Designing a small binder for a MarR family regulator

The site on this target, a MarR family transcriptional regulator from Bacillota, poses a problem of mixed chemistry. Aliphatic and aromatic side chains lie among charged and polar ones on a largely helical surface. A binder has to cover the greasy parts without depriving polar groups of partners, all while keeping its own fold.

Target sequence: MAEKQLEVLLRQFKELTRVYRDAVSHSGVSENVFWIWYSLILFDDEYSQQDLSNTWSLAKQTVNNIITQMVHNHYVILELVPDSRNRKIIRLTDRGRQYGASIVKPIFEAEKRVLQRIDPGELVACTTALTKFTSILKEEIDEG

Starting binder, a 70-residue minibinder: NSPPYGGVSFLYILITLQKAQTMKTKEEQERMIRRLDRNIKYYEEEGEPNLAEIVKLLKEVVEEIFKELN

A model of the two together, with the target as the first chain:
Amino acid sequence: MAEKQLEVLLRQFKELTRVYRDAVSHSGVSENVFWIWYSLILFDDEYSQQDLSNTWSLAKQTVNNIITQMVHNHYVILELVPDSRNRKIIRLTDRGRQYGASIVKPIFEAEKRVLQRIDPGELVACTTALTKFTSILKEEIDEG
Amino acid sequence: NSPPYGGVSFLYILITLQKAQTMKTKEEQERMIRRLDRNIKYYEEEGEPNLAEIVKLLKEVVEEIFKELN
Repeated sequence: MAEKQLEVLLRQFKELTRVYRDAVSHSGVSENVFWIWYSLILFDDEYSQQDLSNTWSLAKQTVNNIITQMVHNHYVILELVPDSRNRKIIRLTDRGRQYGASIVKPIFEAEKRVLQRIDPGELVACTTALTKFTSILKEEIDEG
Repeated sequence: NSPPYGGVSFLYILITLQKAQTMKTKEEQERMIRRLDRNIKYYEEEGEPNLAEIVKLLKEVVEEIFKELN
């Protein structure tokens, strides 16, 4: 019974990924550029280049190339965090916020409409359980 | 100083929970709580009670994570 539920979960992840990939293909930018914009717009002032590399499993050079171009285009600036041992946070400019918002807006609006149709308690319980599953799975794989 | 354009989403919740699990300093933890509080206030003022409730519940989970880390 539990093994069948795991199979259902994995199938739903594949389907969710496909739905997002299809939507992102219409954004006008590459997937990597899209998800970086998504992150910067969604989590303003919370990302370093290392954070982006880790969150999206992107090579550090790929992230650096994209962020460097965004700096040159005046979409972002890099700001030193006071006690970070030279960690720099990516900060959106007003120009970057306006441009990046236009790229990610269709997906944000669709996500908002979905969330207005789902019970808040069910949604948060689902995402909390998924986060615990992921953490425990990683520990069990690493021990193995 | 514009408010975040991004709203609450399924991915927002997941990424927030993932980041919270690794936030070891109180400064990082307080910054995340302030972001969540700003989002709650924003949705309450915009007349979006369902989204405000989602963020309130998310904040409770994040606070439990921080309690366990400390």

Every structure and every change in binding described here comes from a computer prediction, with nothing measured. Each mutant is built from, and compared with, the best design so far, called the parent sequence. Substitutions always refer to the binder.

1. What does Y12M/L51M, in the first and third helices, do to the starting design? Result: Computed binding holds about level, and the parent sequence stays. M12 lies against the target's L42 and F43 as the tyrosine does, suggesting that this contact needs no ring. M51 keeps target L115 but loses K112.

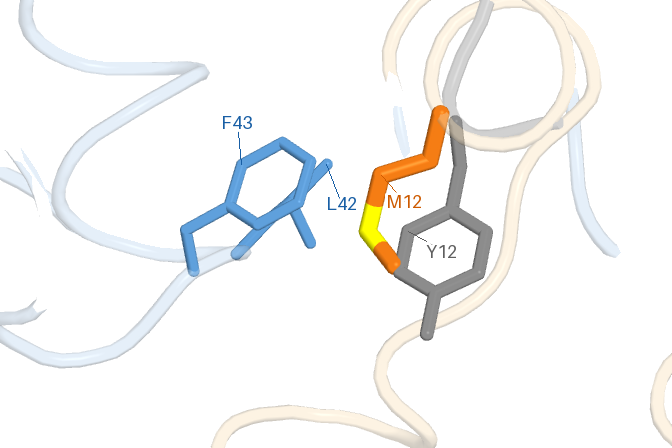
Y12M beside target L42 and F43, with the old side chain gray, the new one orange and target residues blue. The close-ups each come from a single predicted structure, whose polar contacts are dashed; the discussion ignores those that don't recur across predictions.

2. How does S2P/Y5D/L17P, spanning the opening loop and first helix, fare? Result: Computed binding goes down. D5 trades the tyrosine's contact with target A101 for a salt bridge to R97, but sits near the like-charged D44. P17 loses the leucine's hold on target T127 and T131, and proline may also distort the helix. Position 2 has no lasting contact either way.

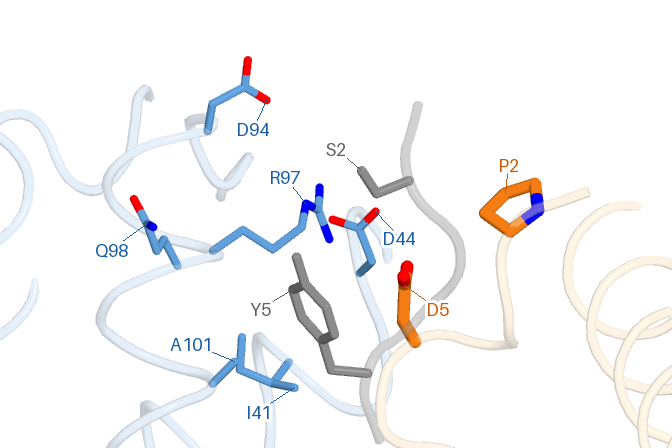
Y5D and S2P, shown with target I41, D44, R97 and A101.

3. What follows from K19H/L57K, in the first and third helices? Result: There is little change in computed binding, so the parent sequence stands. H19 gives up a salt bridge to target E46 and rests against Y47. K57 keeps the leucine's contacts with target P120 and V124 and adds G121, probably because lysine's long hydrocarbon stem can stand in for leucine.

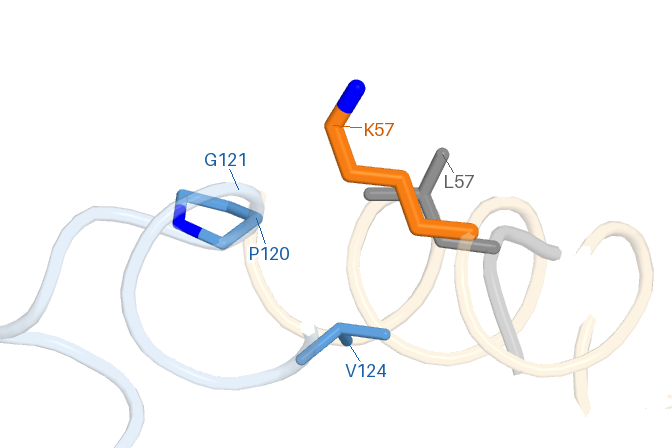
L57K next to target P120, G121 and V124.

4. What happens with Y5W/L58A, in the opening loop and third helix? Result: Computed binding goes up, and this mutant becomes the parent sequence. Where tyrosine meets only target A101, tryptophan also reaches I41, V104, K105 and F108. Position 58 just grazes target V124 before and after. The larger ring covering a mostly nonpolar patch is the likelier explanation, though neither substitution is tested alone.

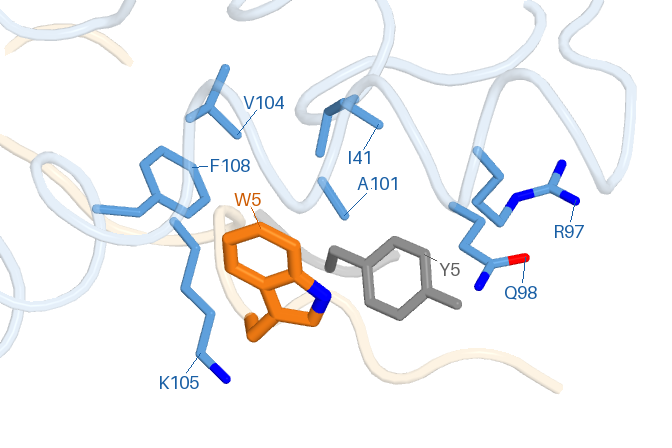
Y5W among target I41, A101, V104, K105 and F108.

5. Where does F10R/L17Y/V61A, in the first and third helices, lead? Result: Computed binding goes down steeply. The mutant cannot be placed reliably on the target, so its contacts are unknown. In the parent sequence, F10 nestles among target L123, C126, T127 and L130, L17 meets T127, T128 and T131, and V61 is peripheral. Putting a charge into the greasy surroundings of F10 is a plausible cause.

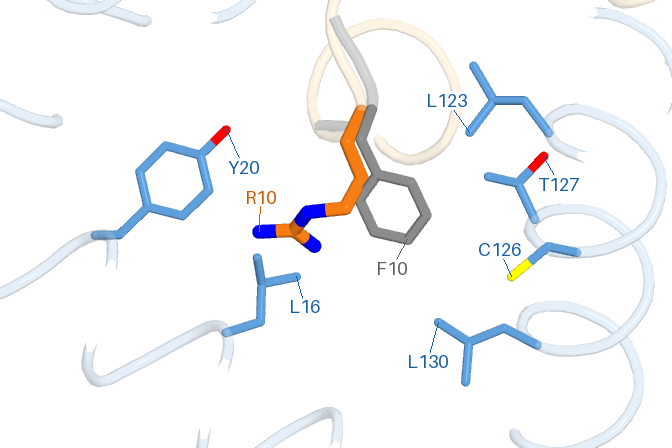
F10R, shown with target L16, Y20, L123, C126, T127 and L130.

6. What is the effect of I13N/N50M/E53P, in the first and third helices? Result: This mutant sends computed binding far down. Methionine cannot reproduce the hydrogen bonds from N50 to the target backbone at L115 and I118. N13 still meets target T127, but with a more polar side chain. P53 remains against target P120, although proline could strain the helix.

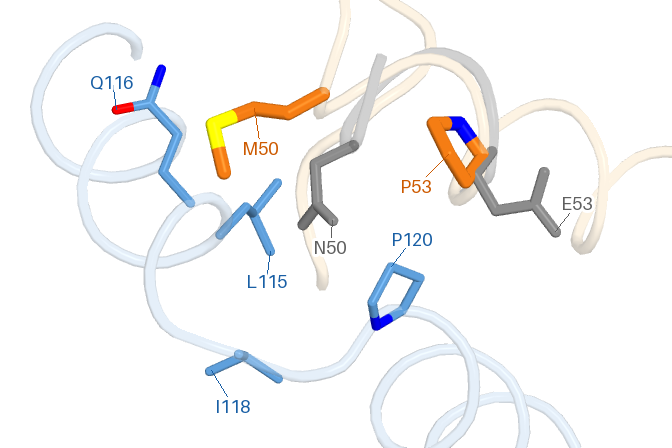
N50M and E53P near target L115, Q116, I118 and P120.

7. How does the design respond to Y12W/N50A, also in the first and third helices? Result: Down goes computed binding. W12 finds the same target partners as tyrosine, L42 and F43, despite its extra bulk. A50 loses the hydrogen bonds to the target backbone and only brushes P120. Their loss in successive mutants suggests that these bonds matter.

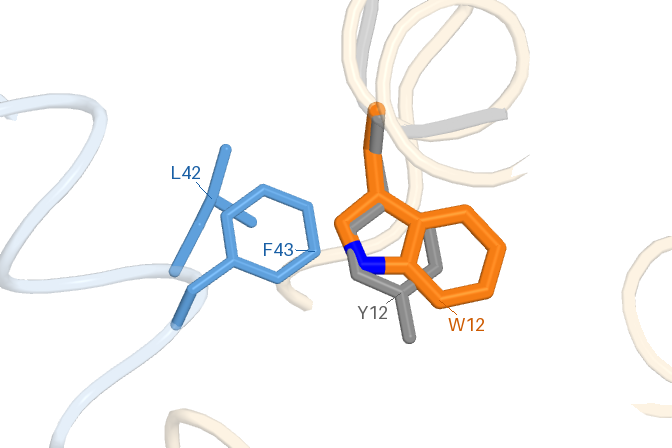
Y12W against target L42 and F43.

8. What comes of S9N/I13T, in the opening loop and first helix? Result: Computed binding goes down by a wide margin. N9 keeps the serine's hydrogen bond to target Y38, adds one to E111 and touches L115, while T13 still meets target T127. These contacts do not explain the drop. Position 13 may need isoleucine's nonpolar bulk, which both threonine and asparagine lack.

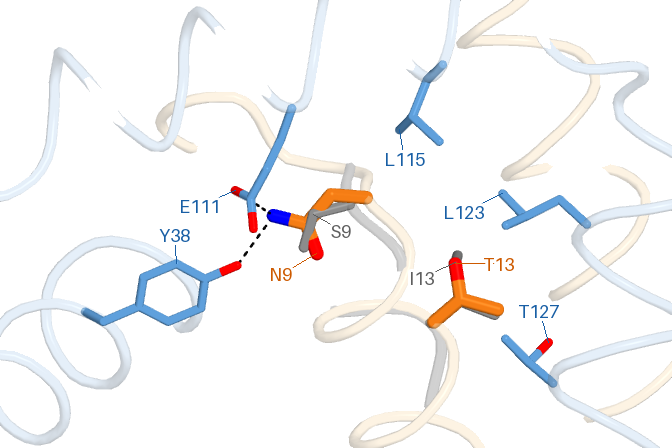
S9N and I13T with target Y38, E111, L115, L123 and T127.

9. What does L14V/I54V do in the first and third helices? Result: A large step down in computed binding follows. V14 touches target T127 in place of L130, and V54 keeps P120 and L123 but loses L115. Binder N50 also loses its bond to the backbone of target I118. Each valine is just a carbon smaller than the residue it replaces, so a close fit seems important at one position or both.

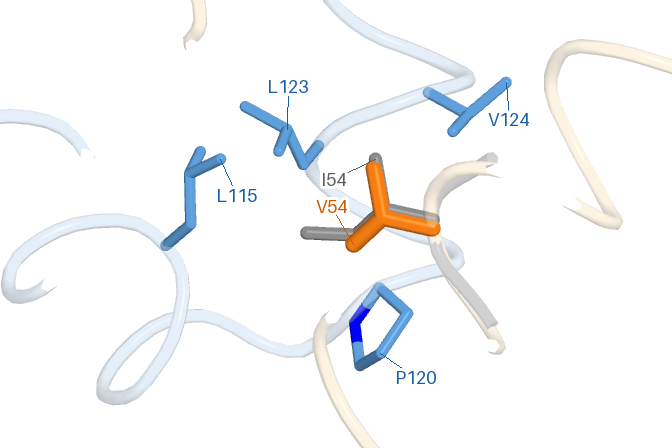
I54V beside target L115, P120, L123 and V124.

10. How about L11K/E48Q, in the first helix and the loop before the third? Result: Computed binding goes down. K11 keeps the leucine's aromatic target neighbors, Y20, W35 and Y38, but brings a charge that may be costly to bury. Q48 retains the hydrogen bond to target Q116 and, being neutral, forfeits the salt bridge to K112. Either could account for the loss.

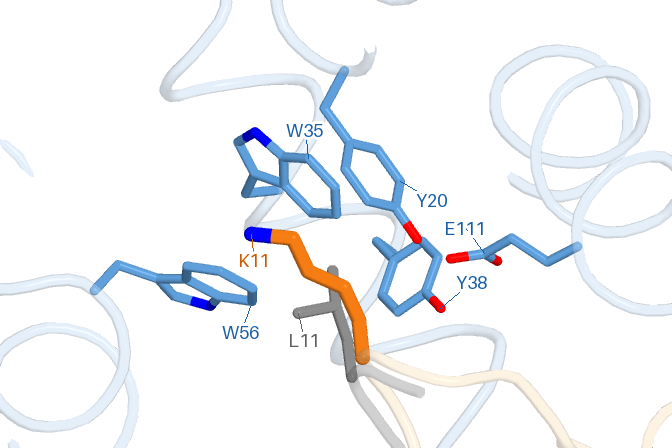
L11K among target Y20, W35, Y38, W56 and E111.

11. What changes with K19N/L57T, in the first and third helices? Result: The mutant takes computed binding sharply down. K19 only skims target E46 and Y47 in this parent sequence, whereas N19 hydrogen-bonds to Y47. T57 keeps target V124 but loses P120, and binder L14 loses target L130. Since lysine at 57 is tolerated in the third mutant, threonine's shortness may matter more than its polarity.

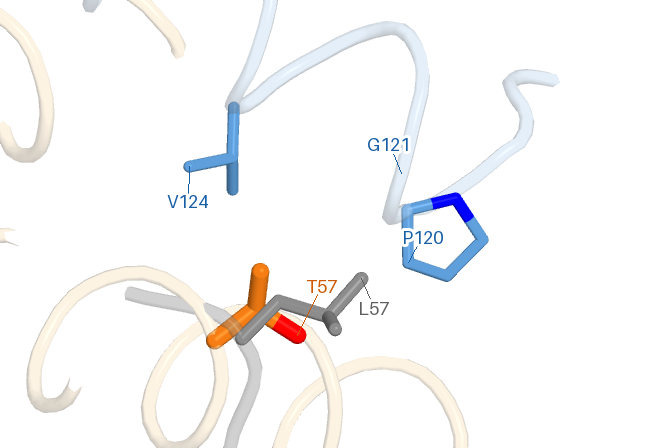
L57T near target P120, G121 and V124.

12. What is the outcome of Y12G/K19R/N50H, across the first and third helices? Result: Computed binding goes up, and all three substitutions pass into the parent sequence. R19 forms salt bridges with target E46 and D51, bonds to the E46 backbone and leans on Y47. H50 preserves the bonds to the target backbone at L115 and I118 while adding contact with Q116. G12 gives up most of the tyrosine's contact, yet binder G6 gains a backbone hydrogen bond with target L42. The credit cannot be divided, but a large side chain at 12 appears dispensable.

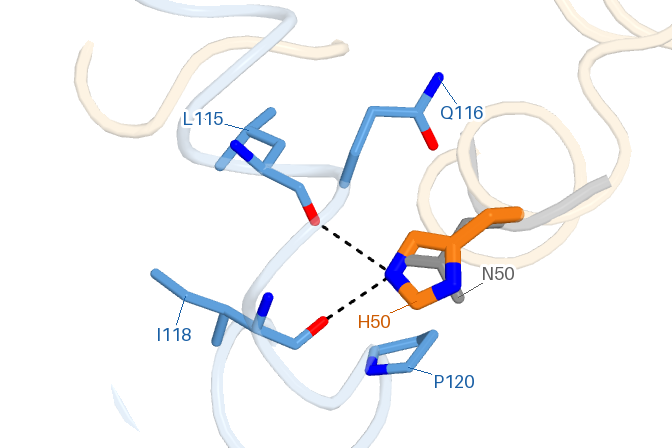
N50H with target L115, Q116, I118 and P120.

13. Where does L11Q/A58L, in the first and third helices, take the design? Result: Up goes computed binding, making this mutant the parent sequence. Q11 keeps target Y20 and W35 and adds Y38, and the binder backbone at 10 and 11 now hydrogen-bonds to target E111, though the G6 bond disappears. The restored L58 only grazes target V124, as alanine does. A neutral amide may suit these aromatic rings, with their polar groups, better than lysine, but its effect is not isolated.

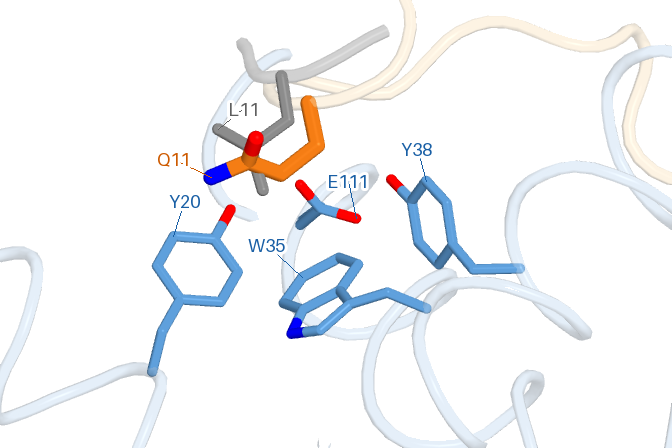
L11Q among target Y20, W35, Y38 and E111.

14. How does L17D/R35K, in the first and second helices, perform? Result: Computed binding goes a long way down. D17 loses target T127 and T131. K35 keeps the salt bridge to target E46 and exchanges F43 for D45, but the binder shifts, and its W5 loses target I41, A101 and V104. Swapping a nonpolar contact for a carboxylate at 17 may be what unsettles it.

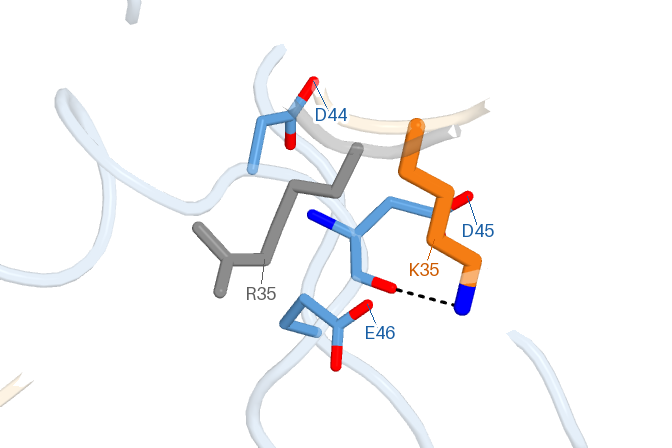
R35K near target D44, D45 and E46, with the old binder laid onto the new pose.

15. What results from L17A/L58V, in the first and third helices? Result: With this pair, computed binding goes down. A17 still touches target T131 but no longer T127, while V58 stays marginal to V124. Alanine favors helices, so lost contact at 17 is a likelier cause than distortion there, although valine could also affect the binder's fold.

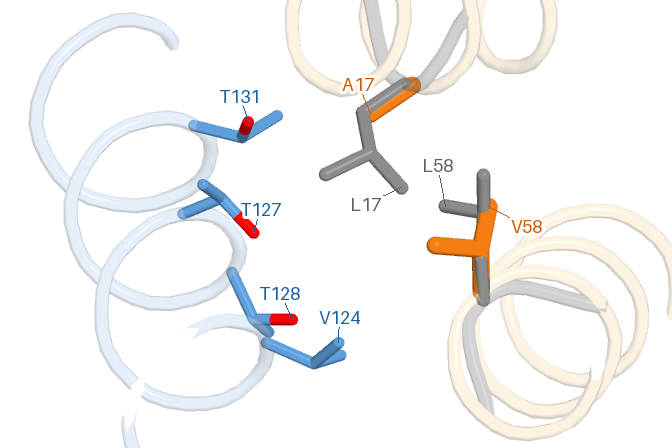
L17A and L58V with target V124, T127, T128 and T131.

16. What about R31G/E48R/I54F, in the second helix, the next loop and the third helix? Result: Computed binding goes down heavily. R48 loses the hydrogen bond to target Q116 and places a positive charge near K112. F54 meets the same target residues as isoleucine, L115, P120 and L123, though its ring may fit less well. G31 gives up only a faint contact with target E46, but could loosen its helix.

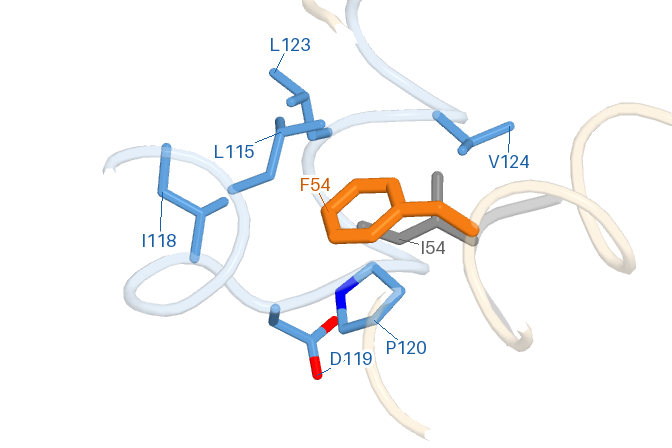
I54F beside target L115, I118, P120, L123 and V124.

17. What does I13R/L58I bring to the first and third helices? Result: It drives computed binding far down. R13 hydrogen-bonds to target T127 but loses L123, and binder F10 loses its backbone bond to target E111. I58 makes firmer contact with target V124. As with asparagine and threonine, a polar group at 13 seems a poor substitute for isoleucine.

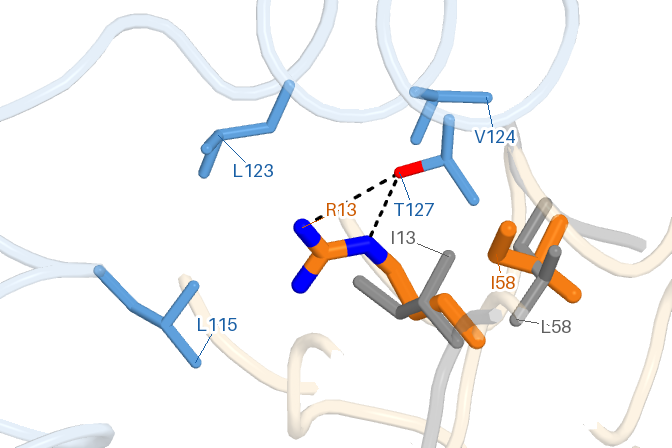
I13R and L58I near target L115, L123, V124 and T127.

18. What happens to the design with Q18I/Q21D, both in the first helix? Result: Computed binding goes down. Q18 lightly touches target N54 and T55, whereas I18 brushes T131. D21 loses the glutamine's faint contacts with target T131 and S135. Such marginal contacts explain little, although binder F10 again loses its backbone bond to target E111.

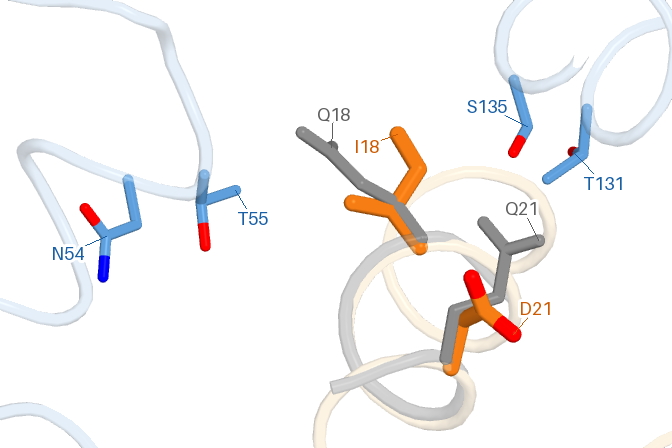
Q18I and Q21D with target N54, T55, T131 and S135.

19. How does G7E/R19Y/H50L, in the opening loop and the first and third helices, compare? Result: For this mutant, computed binding goes down greatly. Y19 cannot form the salt bridges to target E46 and D51, and L50 keeps target P120 but loses the backbone hydrogen bonds. E7 only skims target F43, where glycine skims L42 and F108, and binder W5 loses target A101, V104 and K105. The losses at several separate sites probably add up.

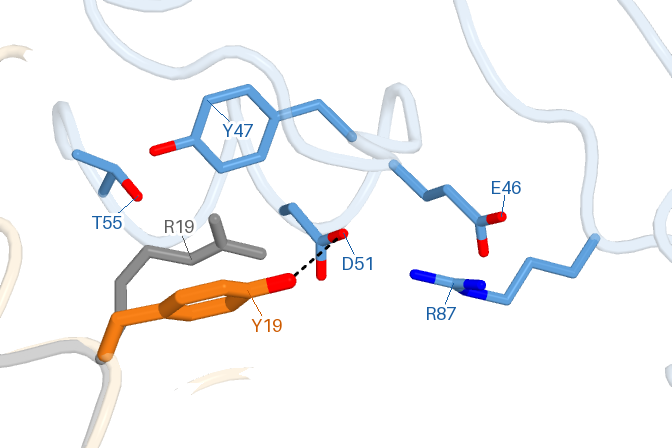
R19Y near target E46, Y47, D51, T55 and R87.

The best design overall is the thirteenth mutant, which carries Y5W/L11Q/Y12G/K19R/N50H relative to the start. Its computed binding is far above that of the starting design, and its interface is predicted with confidence.

Final sequence: NSPPWGGVSFQGILITLQRAQTMKTKEEQERMIRRLDRNIKYYEEEGEPHLAEIVKLLKEVVEEIFKELN

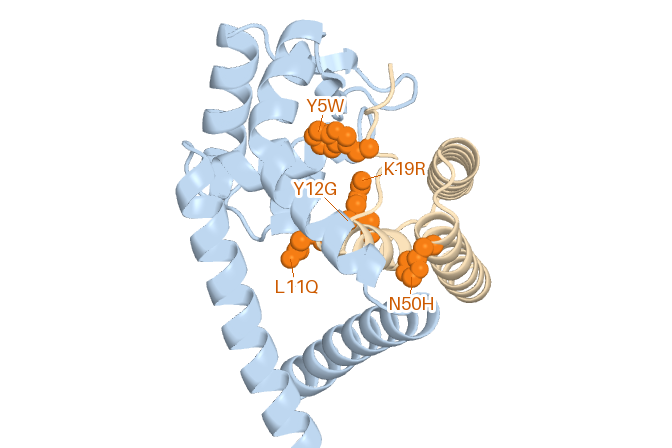
The whole final complex, with the target pale blue, the binder pale orange and side chains that differ from the start as orange spheres.

What does this target want from a binder? Because substitutions come in groups, the advice for each position is an inference. The predictions favor a large aromatic ring at binder position 5, covering the target patch around I41, V104 and F108. They favor nonpolar F10, I13, L14 and L17 along the target helix bearing L123, T127, L130 and T131. They also favor isoleucine at 54 against target L115, P120 and L123, and a long hydrocarbon stem at 57 reaching P120 and V124.

Among polar contacts, the predictions favor histidine or asparagine at binder position 50, bonding to the target backbone at L115 and I118. The best design pairs its R19 with target E46 and D51, its R35 with E46, its E48 with Q116 and its S9 with Y38, and places neutral Q11 among the target's aromatic rings. Binder position 12 can do without a side chain.

The predictions argue against charge at binder positions 10 and 11, polar residues at 13, shortened side chains at 14, 17, 54 and 57, a positive charge facing target K112, and proline within the contacting helices. An added hydrogen bond does not by itself signal better predicted binding, especially when nonpolar contact is lost along the way.